The target is an RNA-binding protein from Candidatus Cloacimonadota, possibly a single domain of it.

Target sequence: MKRVGKILEKVIKDLGIYKRFNEQKSLLYWNESVGDRISGKTKPLYAKNGKLIVEVENNVWMNELSFLKPEIIKKINQKIGSNAIDDILFFLKRG

Starting nanobody, numbered sequentially along the chain: QVQLQESGGGLVQPGGSLRLSCAASGRLSSDYDMSWFRQAPGKEREFVAVARSGGDGTFYADSVQGRFTVSRDDAKNTVYLQMNSLKPEDTAVYYCAIFEFGSSGYAYAYWGQGTQVTVSA

Computed backbone of the complex, before any changes:
């Protein structure tokens, strides 16, 4: 029981590290995935639990990006090489 | 509208500790994350730590994992960052941020003014 429990804990830890590593790659690939025009109006902040958090300059970009979200997710995951991101949460920059 | 007030920054020796606080005032939904970011001179602002509402736990940047602890006091709408084993590369302006999730499909990010942390011999 102890040996099985320790092996399982190691496997879970390694999978968690791999998942976290791939999630963080989404920040690196944001600009490339959305192009220069959009990257200049957005700022990827962090990724957690399959969610990429992105700050958006104003409402106009927020609406446009919300419609493009599925395509952006596909591009990011293609560059990562896995389905690391399942959603993007857009937050409007305040002030 | 939400206002954030950071405190607790200062000058500290390498290996030392500091505790940052950030109090939020104003109307907030029940679904928001409280977080810390930092920005060193000439660098982009980077994520440090986040504490989720509802006890979903904490998440840290790799560079601070094991040295920093984020916690929150929901009764005071305050987030804390306990910084231990500080290094010169931790020198930065530390910003408090709240990510408030709305029911209408939009979410808002609120930022504080920042507090300077300097780690120098």
């Amino acid at each position: 029981m102890k040996r099985v429990g320790k092996i399982l804990e190691k496997v879970i830890k390694d999978l968690g590290i791999y998942k976290r590593f791939n999630e963080q790659k989404s920040l690196l690939y944001w600009n490339e995935s959305v192009g220069d025009r959009i990257s200049g109006k957005t700022k990827p902040l962090y990724a957690k639990n399959g969610k990429l958090i992105v700050e958006v300059e104003n409402n106009v970009w927020m609406n446009e990006l919300s419609f493009l979200k599925p395509e952006i997710i596909k591009k990011i995951n293609q560059k990562i090489g896995s389905n690391a991101i399942d959603d993007i949460l857009f937050f409007l920059k305040r002030g | 509208q939400v206002q954030l007030q950071e405190s607790g920054g200062g000058l500290v020796q390498p290996g030392g500790s500091l505790r940052l606080s950030c109090a939020a005032s104003g109307r907030l939904s029940s679904d928001y994350d409280m977080s810390w970011f930092r920005q060193a001179p000439g660098k982009e602002r980077e994520f440090v730590a986040v504490a989720r509402s509802g006890g979903d736990g904490t998440f840290y940047a790799d560079s601070v994992q094991g040295r920093f602890t984020v916690s929150r006091d929901d009764a005071k709408n305050t987030v804390y960052l306990q910084m231990n084993s500080l290094k010169p590369e931790d020198t930065a302006v530390y910003y408090c941020a709240i990510f408030e999730f709305g029911s209408s499909g939009y979410a808002y990010a609120y930022w504080g003014q920042g507090t300077q942390v300097t780690v120098s011999a």

All structures and binding outcomes here are computed predictions, not experimental measurements.

## Mutant 1

The nanobody receives Phe59→Trp in CDR2 and Tyr106→Asn in CDR3. The starting design has no reliable placement on the target, so neither old residue has assignable contacts.

The pair gives a predicted gain and becomes the baseline. Trp59 rests against target Lys48, while Asn106 makes no consistent contact. A broad indole ring plausibly suits the lysine's hydrocarbon stem, but either mutation could be responsible.

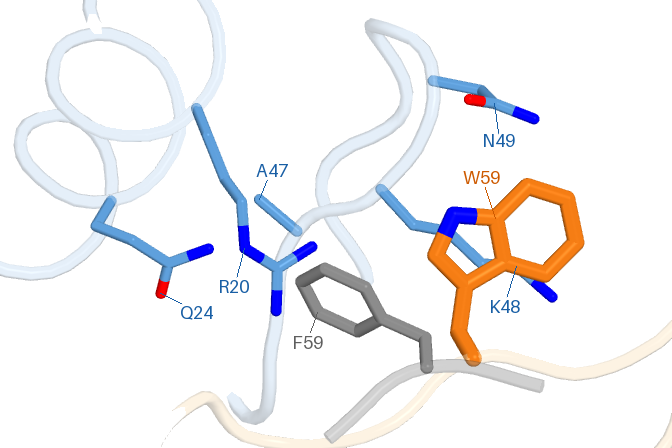
Phe59→Trp, with the old side chain gray, the new one orange, and target residues including Arg20, Lys48 and Asn49 blue. Here and below, any dashes link polar atoms that lie close in one sampled model; only those that persist from model to model count as bonds in the text.

## Mutant 2

Tyr108→Arg and Ala109→Glu put charges into CDR3. Tyr108 lies against target Leu92 and Arg94, and Ala109 forms backbone-to-backbone hydrogen bonds with the same residues.

The mutations are predicted to impair binding, and the nanobody can no longer be placed with confidence. Arg108 may be repelled by target Arg94, or Glu109 may disturb the backbone pairing.

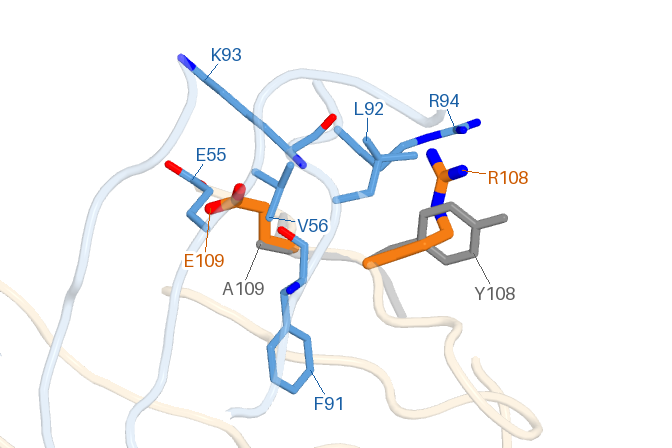
Tyr108→Arg and Ala109→Glu, overlaid on the baseline pose near target Glu55, Leu92 and Arg94.

## Mutant 3

Trp59→Phe restores the smaller ring beside target Lys48, while Ala109→Glu alters the residue paired with target Leu92 and Arg94.

A large predicted loss follows, with no dependable pose. Reduced ring surface and a poorly accommodated glutamate are both possible causes.

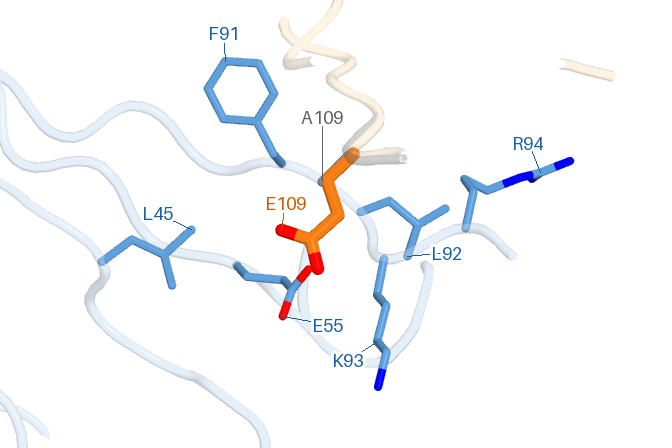
Ala109→Glu, overlaid on the baseline pose near target Leu45, Glu55 and Leu92.

## Mutant 4

Arg52→Phe replaces a CDR2 residue that only grazes target Lys48, and Tyr108→Trp enlarges the ring lying on target Leu92 and Arg94.

This mutant is far inferior by the score, and its placement is uncertain. Tryptophan may not fit where tyrosine does, although its effect cannot be separated from that of Phe52.

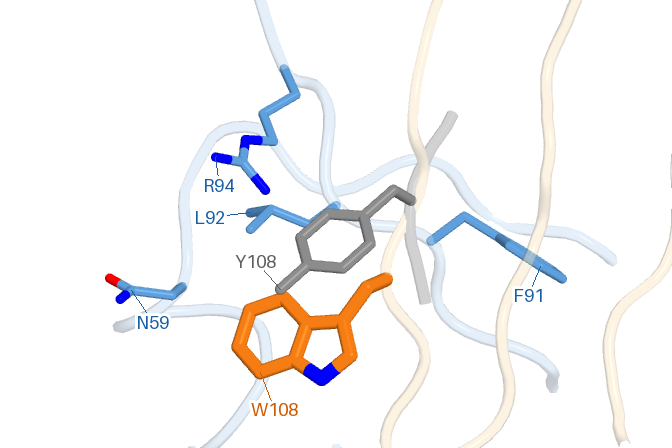
Tyr108→Trp beside target Phe91, Leu92 and Arg94.

## Mutant 5

Ala109→Lys is made alone, lengthening the side chain where the nanobody's backbone bonds to target Leu92 and Arg94.

It is expected to hurt binding severely, and no convincing complex emerges. Although alanine's bonds involve only the main chain, its small size probably matters in letting the two backbones approach.

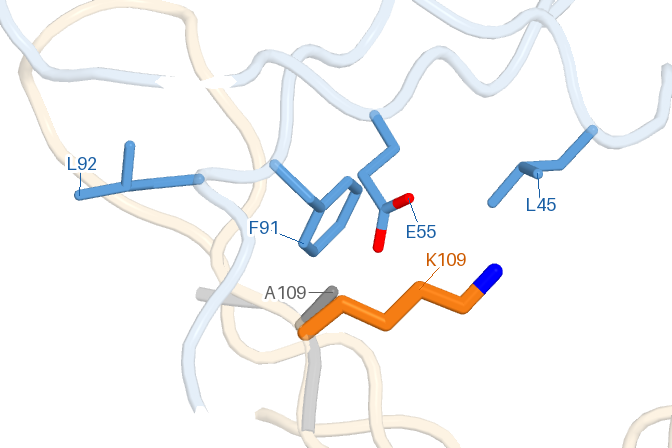
Ala109→Lys, overlaid on the baseline pose near target Leu45, Glu55, Phe91 and Leu92.

## Mutant 6

Glu100→Ala shortens a CDR3 residue in marginal contact with target Phe91. Tyr108→Met removes the ring that meets target Leu92 and Arg94.

The result is a poorer predicted binder without a settled pose. Flexible methionine may substitute badly for a flat ring against arginine, though losing Glu100 could also contribute.

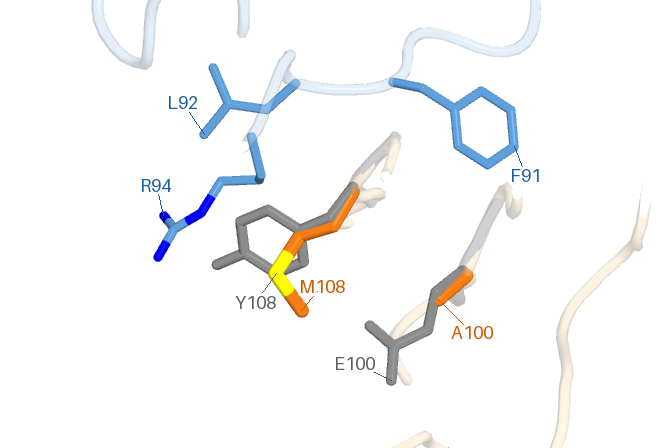
Glu100→Ala and Tyr108→Met, overlaid on the baseline pose near target Phe91, Leu92 and Arg94.

## Mutant 7

Trp59→Phe is now combined with Ala109→Lys, changing both the ring on target Lys48 and the backbone partner of target Leu92 and Arg94.

Predicted binding suffers a large loss, and the pose is unresolved. Lys109 does similar damage alone, so this mutant says little about Phe59.

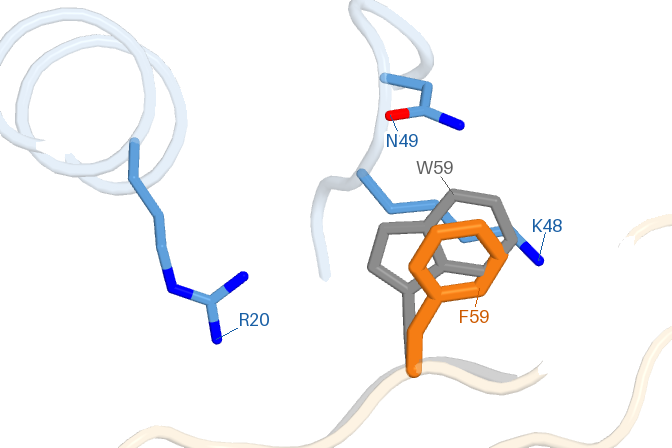
Trp59→Phe, overlaid on the baseline pose near target Arg20, Lys48 and Asn49.

## Mutant 8

The mutations are Arg52→Leu and Phe99→Gln. Arg52 just reaches target Lys48, whereas Phe99, in CDR3, sits against target Leu45, Tyr46 and Phe91.

Together they are predicted to impair binding greatly, leaving no trustworthy pose. A polar amide is probably a poor match for this hydrophobic patch, though Leu52 may share the blame.

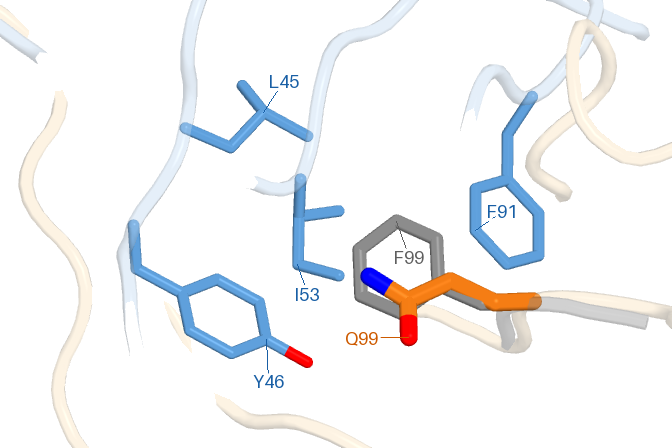
Phe99→Gln, overlaid on the baseline pose near target Leu45, Tyr46, Ile53 and Phe91.

## Mutant 9

Phe99→Met and Phe101→Met exchange two CDR3 rings for flexible chains. Both rings touch target Phe91, and Phe99 also meets target Leu45 and Tyr46.

The mutant is a much poorer predicted binder and cannot be positioned reliably. Hydrophobic character alone seems insufficient: the loop may need a ring in at least one of these places.

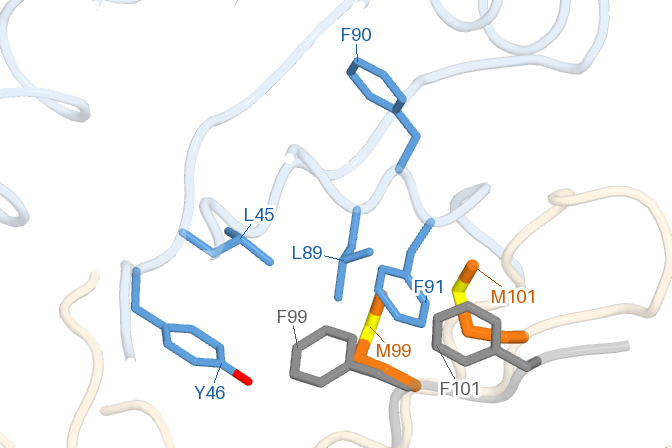
Phe99→Met and Phe101→Met, overlaid on the baseline pose near target Leu45, Tyr46, Leu89 and Phe91.

## Mutant 10

Ala107→Gly removes a methyl group from CDR3. The alanine contacts target Phe91 and shares a backbone hydrogen bond with target Leu92.

The mutation is predicted to improve binding and joins Trp59 and Asn106 in the baseline. Gly107 pairs with the backbones of both target Phe90 and Leu92. Asn106 now lies against target Phe90 and hydrogen-bonds to its backbone, and framework Trp111 reaches target Lys93. Glycine's small size and conformational freedom probably let the chains pair more closely, so removing atoms can add contacts.

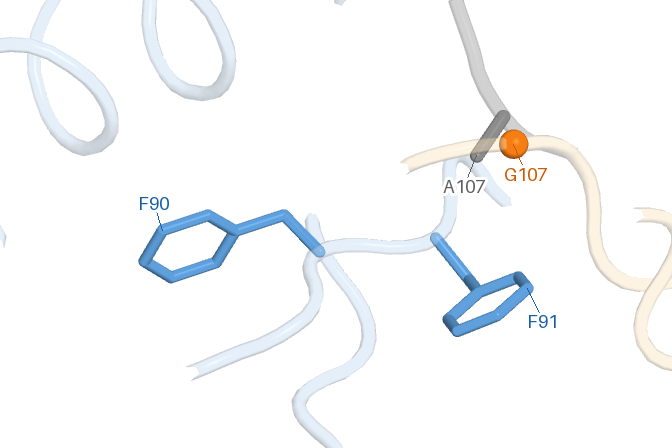
Ala107→Gly beside target Phe90 and Phe91.

## Mutant 11

Arg52→Lys is paired with Glu100→Tyr. In the new baseline, Arg52 holds its positive charge near that of target Lys48, and Glu100 brushes target Phe91.

The predicted loss is large. Each new residue only skims the same neighbour, while contacts disappear between Val50 and target Tyr46, Trp59 and target Arg20, and Trp111 and target Lys93. Lysine retains the positive charge, but the local contacts do not explain these wider losses.

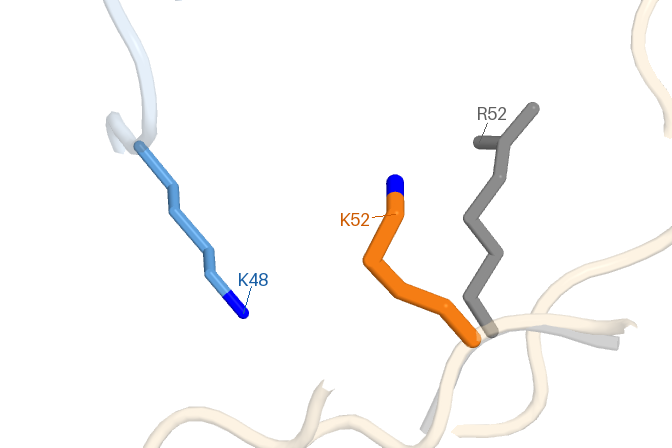
Arg52→Lys beside target Lys48.

## Mutant 12

Asp33→Trp and Asn106→Trp introduce two large rings. Asp33, in CDR1, lightly touches target Tyr46 and Lys48. Asn106 lies on target Phe90, hydrogen-bonding to its backbone and to target Ser66.

By the score, the mutant is far inferior. Trp33 meets target Tyr46 and Ile53, and Trp106 meets target Val56, Met62, Leu65 and Phe90, keeping the serine bond but not the backbone one. The nanobody shifts, separating Val50 from target Tyr46 and Trp111 from target Lys93. The added bulk seems to gain local packing at the expense of overall fit.

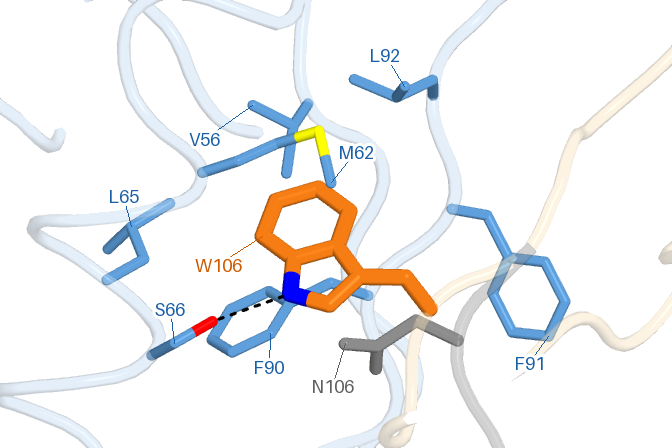
Asn106→Trp among target Val56, Met62, Leu65, Ser66 and Phe90.

## Mutant 13

Glu100→Ile and Gly107→Ile place branched side chains in CDR3. Glu100 scarcely contacts target Phe91, while Gly107 pairs with the backbone of target Phe90 and Leu92.

The combination is expected to hurt binding badly and yields no credible pose. Since glycine is favored even over alanine at position 107, crowding by Ile107 is a likely cause, although it is not tested alone.

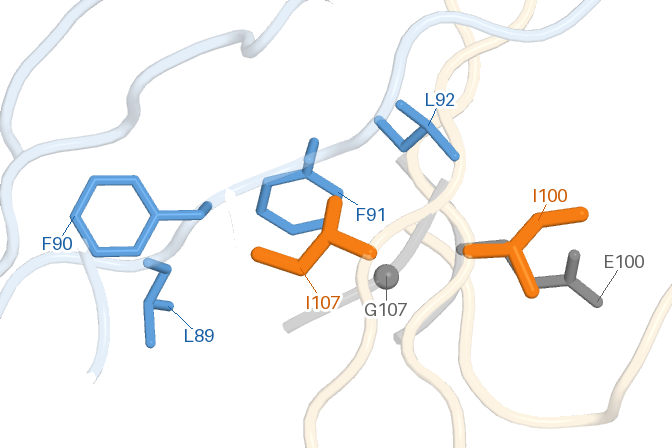
Glu100→Ile and Gly107→Ile, overlaid on the baseline pose near target Phe90, Phe91 and Leu92.

## Mutant 14

Asp33→Gly removes a side chain at the fringe of target Tyr46 and Lys48. Trp59→Tyr replaces a ring that lies on target Arg20 and Lys48 and hydrogen-bonds to the backbone of target Ala47.

The outcome is a predicted loss. Tyr59 keeps the backbone bond, adds a bond to target Gln24 and touches target Tyr46 and Lys48, but no longer packs against target Arg20. Gly33 has no stable contact. The smaller ring or a more flexible CDR1 may outweigh the new interactions.

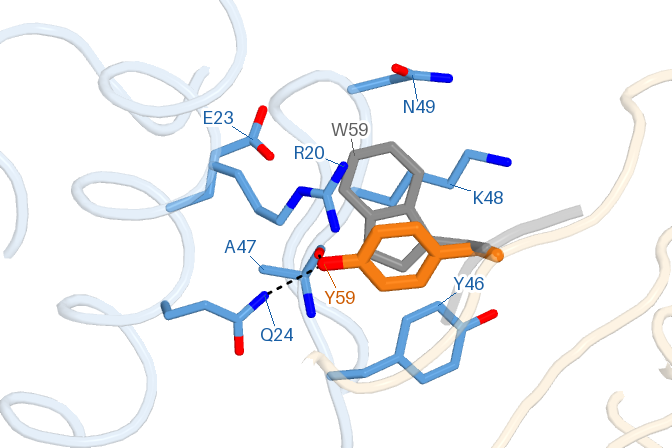
Trp59→Tyr among target Arg20, Gln24, Tyr46, Ala47 and Lys48.

## Mutant 15

Arg52→Gln removes the positive charge near target Lys48, and Phe99→Met replaces the ring on target Leu45, Tyr46 and Phe91.

This is a better predicted binder, and both mutations enter the baseline. Gln52 hydrogen-bonds to target Lys48 and Asn49, while Met99 keeps the ring's partners and adds target Ile53. Elsewhere, Asp33 gains a hydrogen bond to target Tyr46, Trp59 reaches target Asn49, and Phe101 reaches target Leu89.

Exchanging repulsion for hydrogen bonds may help, as may methionine's ability to mould itself to a hydrophobic patch. Met99 also appears in mutant 9, but there Phe101 is missing and Arg52 remains, which shows why a double mutant's loss cannot condemn either mutation.

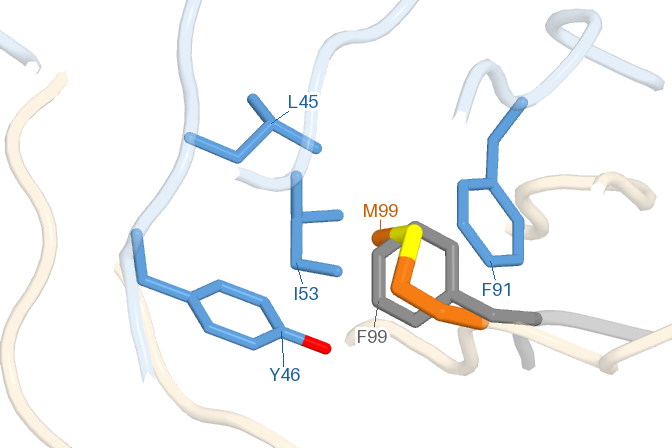
Phe99→Met among target Leu45, Tyr46, Ile53 and Phe91.

## Mutant 16

Ala109→Lys is applied to the updated baseline, where alanine still pairs with the backbone of target Leu92 and Arg94.

It is predicted to impair binding. The nanobody moves, and Lys109 finds no lasting partner. Gln52 trades its hydrogen bond to target Lys48 for one to the backbone of target Ala47, and settles against target Tyr46 and Lys48. Phe37 leaves target Tyr46, and Trp59 leaves target Lys48. Again, a long side chain appears incompatible with the backbone pairing.

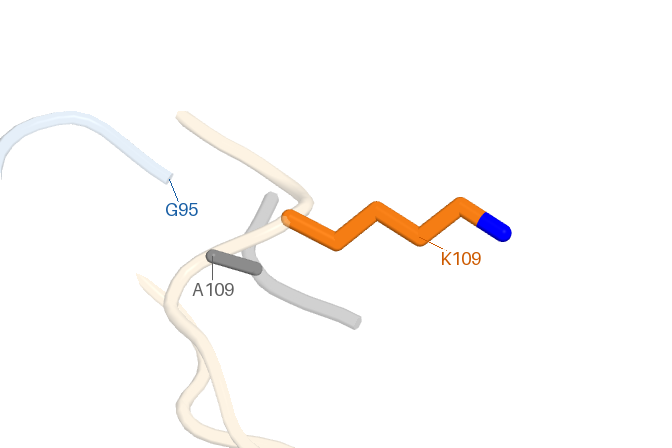
Ala109→Lys near target Gly95, with the baseline nanobody overlaid on the new pose.

## Mutant 17

Asp33→Thr and Ser35→Arg both alter CDR1. Asp33 packs against and hydrogen-bonds to target Tyr46 and forms a salt bridge with target Lys48. Ser35 makes only glancing contact with that tyrosine.

A large predicted loss results, with no well-defined complex. Threonine cannot supply the salt bridge, and arginine may crowd the tyrosine or repel the target's lysine.

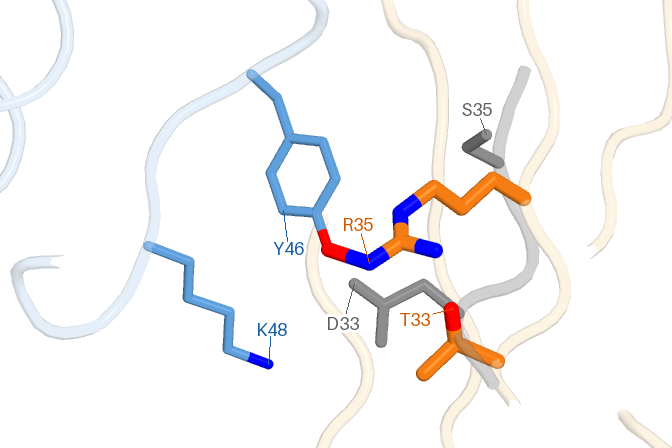
Asp33→Thr and Ser35→Arg beside target Tyr46 and Lys48.

## Mutant 18

Gly57→Gln adds a side chain at a CDR2 position with no persistent target contact. It accompanies Ala109→Lys, at the backbone partner of target Leu92 and Arg94.

The mutant is inferior by the score. In a shifted pose, Gln57 only grazes target Arg20, and Lys109 only grazes target Arg94. Asp31 and Glu44 gain salt bridges to target Lys48 and Lys93, respectively, and Phe47 meets target Leu45. However, Phe37 leaves target Leu45 and Tyr46, and Gln52 loses its bond to target Lys48. The new salt bridges apparently cannot make up for the lost pairing and packing.

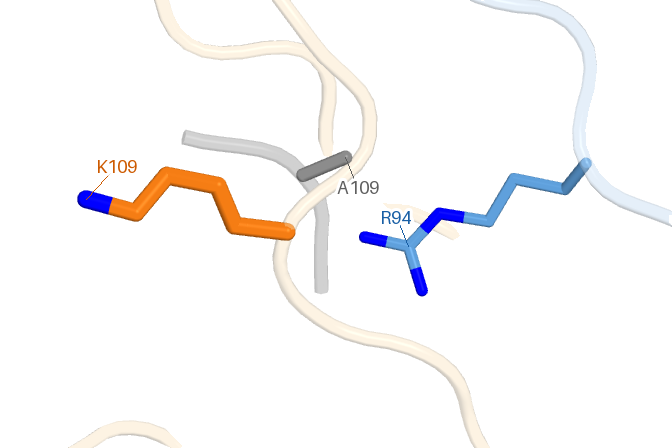
Ala109→Lys near target Arg94, with the baseline nanobody overlaid on the new pose.

## What the target asks of a binder

The best design is mutant 15, which carries Arg52→Gln, Phe59→Trp, Phe99→Met, Tyr106→Asn and Ala107→Gly. It is a far better predicted binder than the starting nanobody, with a confidently modelled interface.

Final sequence: QVQLQESGGGLVQPGGSLRLSCAASGRLSSDYDMSWFRQAPGKEREFVAVAQSGGDGTWYADSVQGRFTVSRDDAKNTVYLQMNSLKPEDTAVYYCAIMEFGSSGNGYAYWGQGTQVTVSA

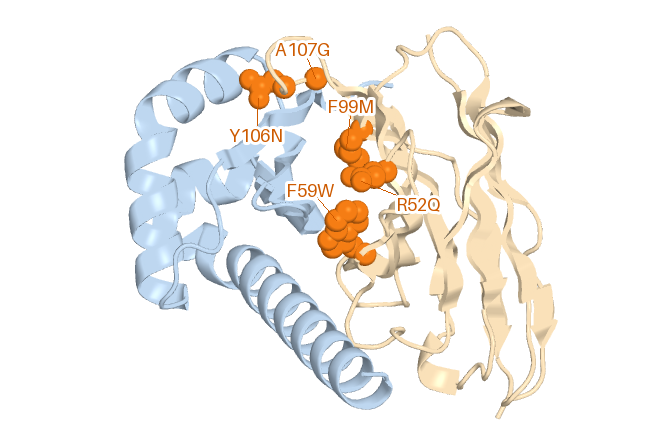
The final complex, with the target pale blue, the nanobody pale orange, and side chains that differ from the start as orange spheres.

The predictions favor a CDR3 whose backbone pairs with target Phe90, Leu92 and Arg94, with glycine at binder position 107 and alanine at 109. Around this pairing, Asn106 bonds to the target's backbone, Tyr108 and Tyr110 lie against target Arg94, and Trp111 meets target Leu45, Glu55 and Lys93.

They also favor nonpolar cover for target Leu45, Tyr46, Ile53, Leu89 and Phe91, supplied by flexible Met99 and aromatic Phe101 together with Phe37, Phe47 and Val50. Near target Lys48, the preferred binder offers an acid at 33, a neutral hydrogen-bonding side chain at 52 and a broad ring at 59. Only positions 107 and 109 are tested singly, so the other preferences are less certain.

The predictions disfavor added bulk at binder position 107, long charged side chains at 109, and probably positive charge near target Lys48. Combinations that replace Tyr108, make position 99 polar, remove both rings at 99 and 101, or put tryptophans at 33 and 106 also fare poorly. New contacts bring no predicted benefit here when they come with a shifted pose that gives up established ones.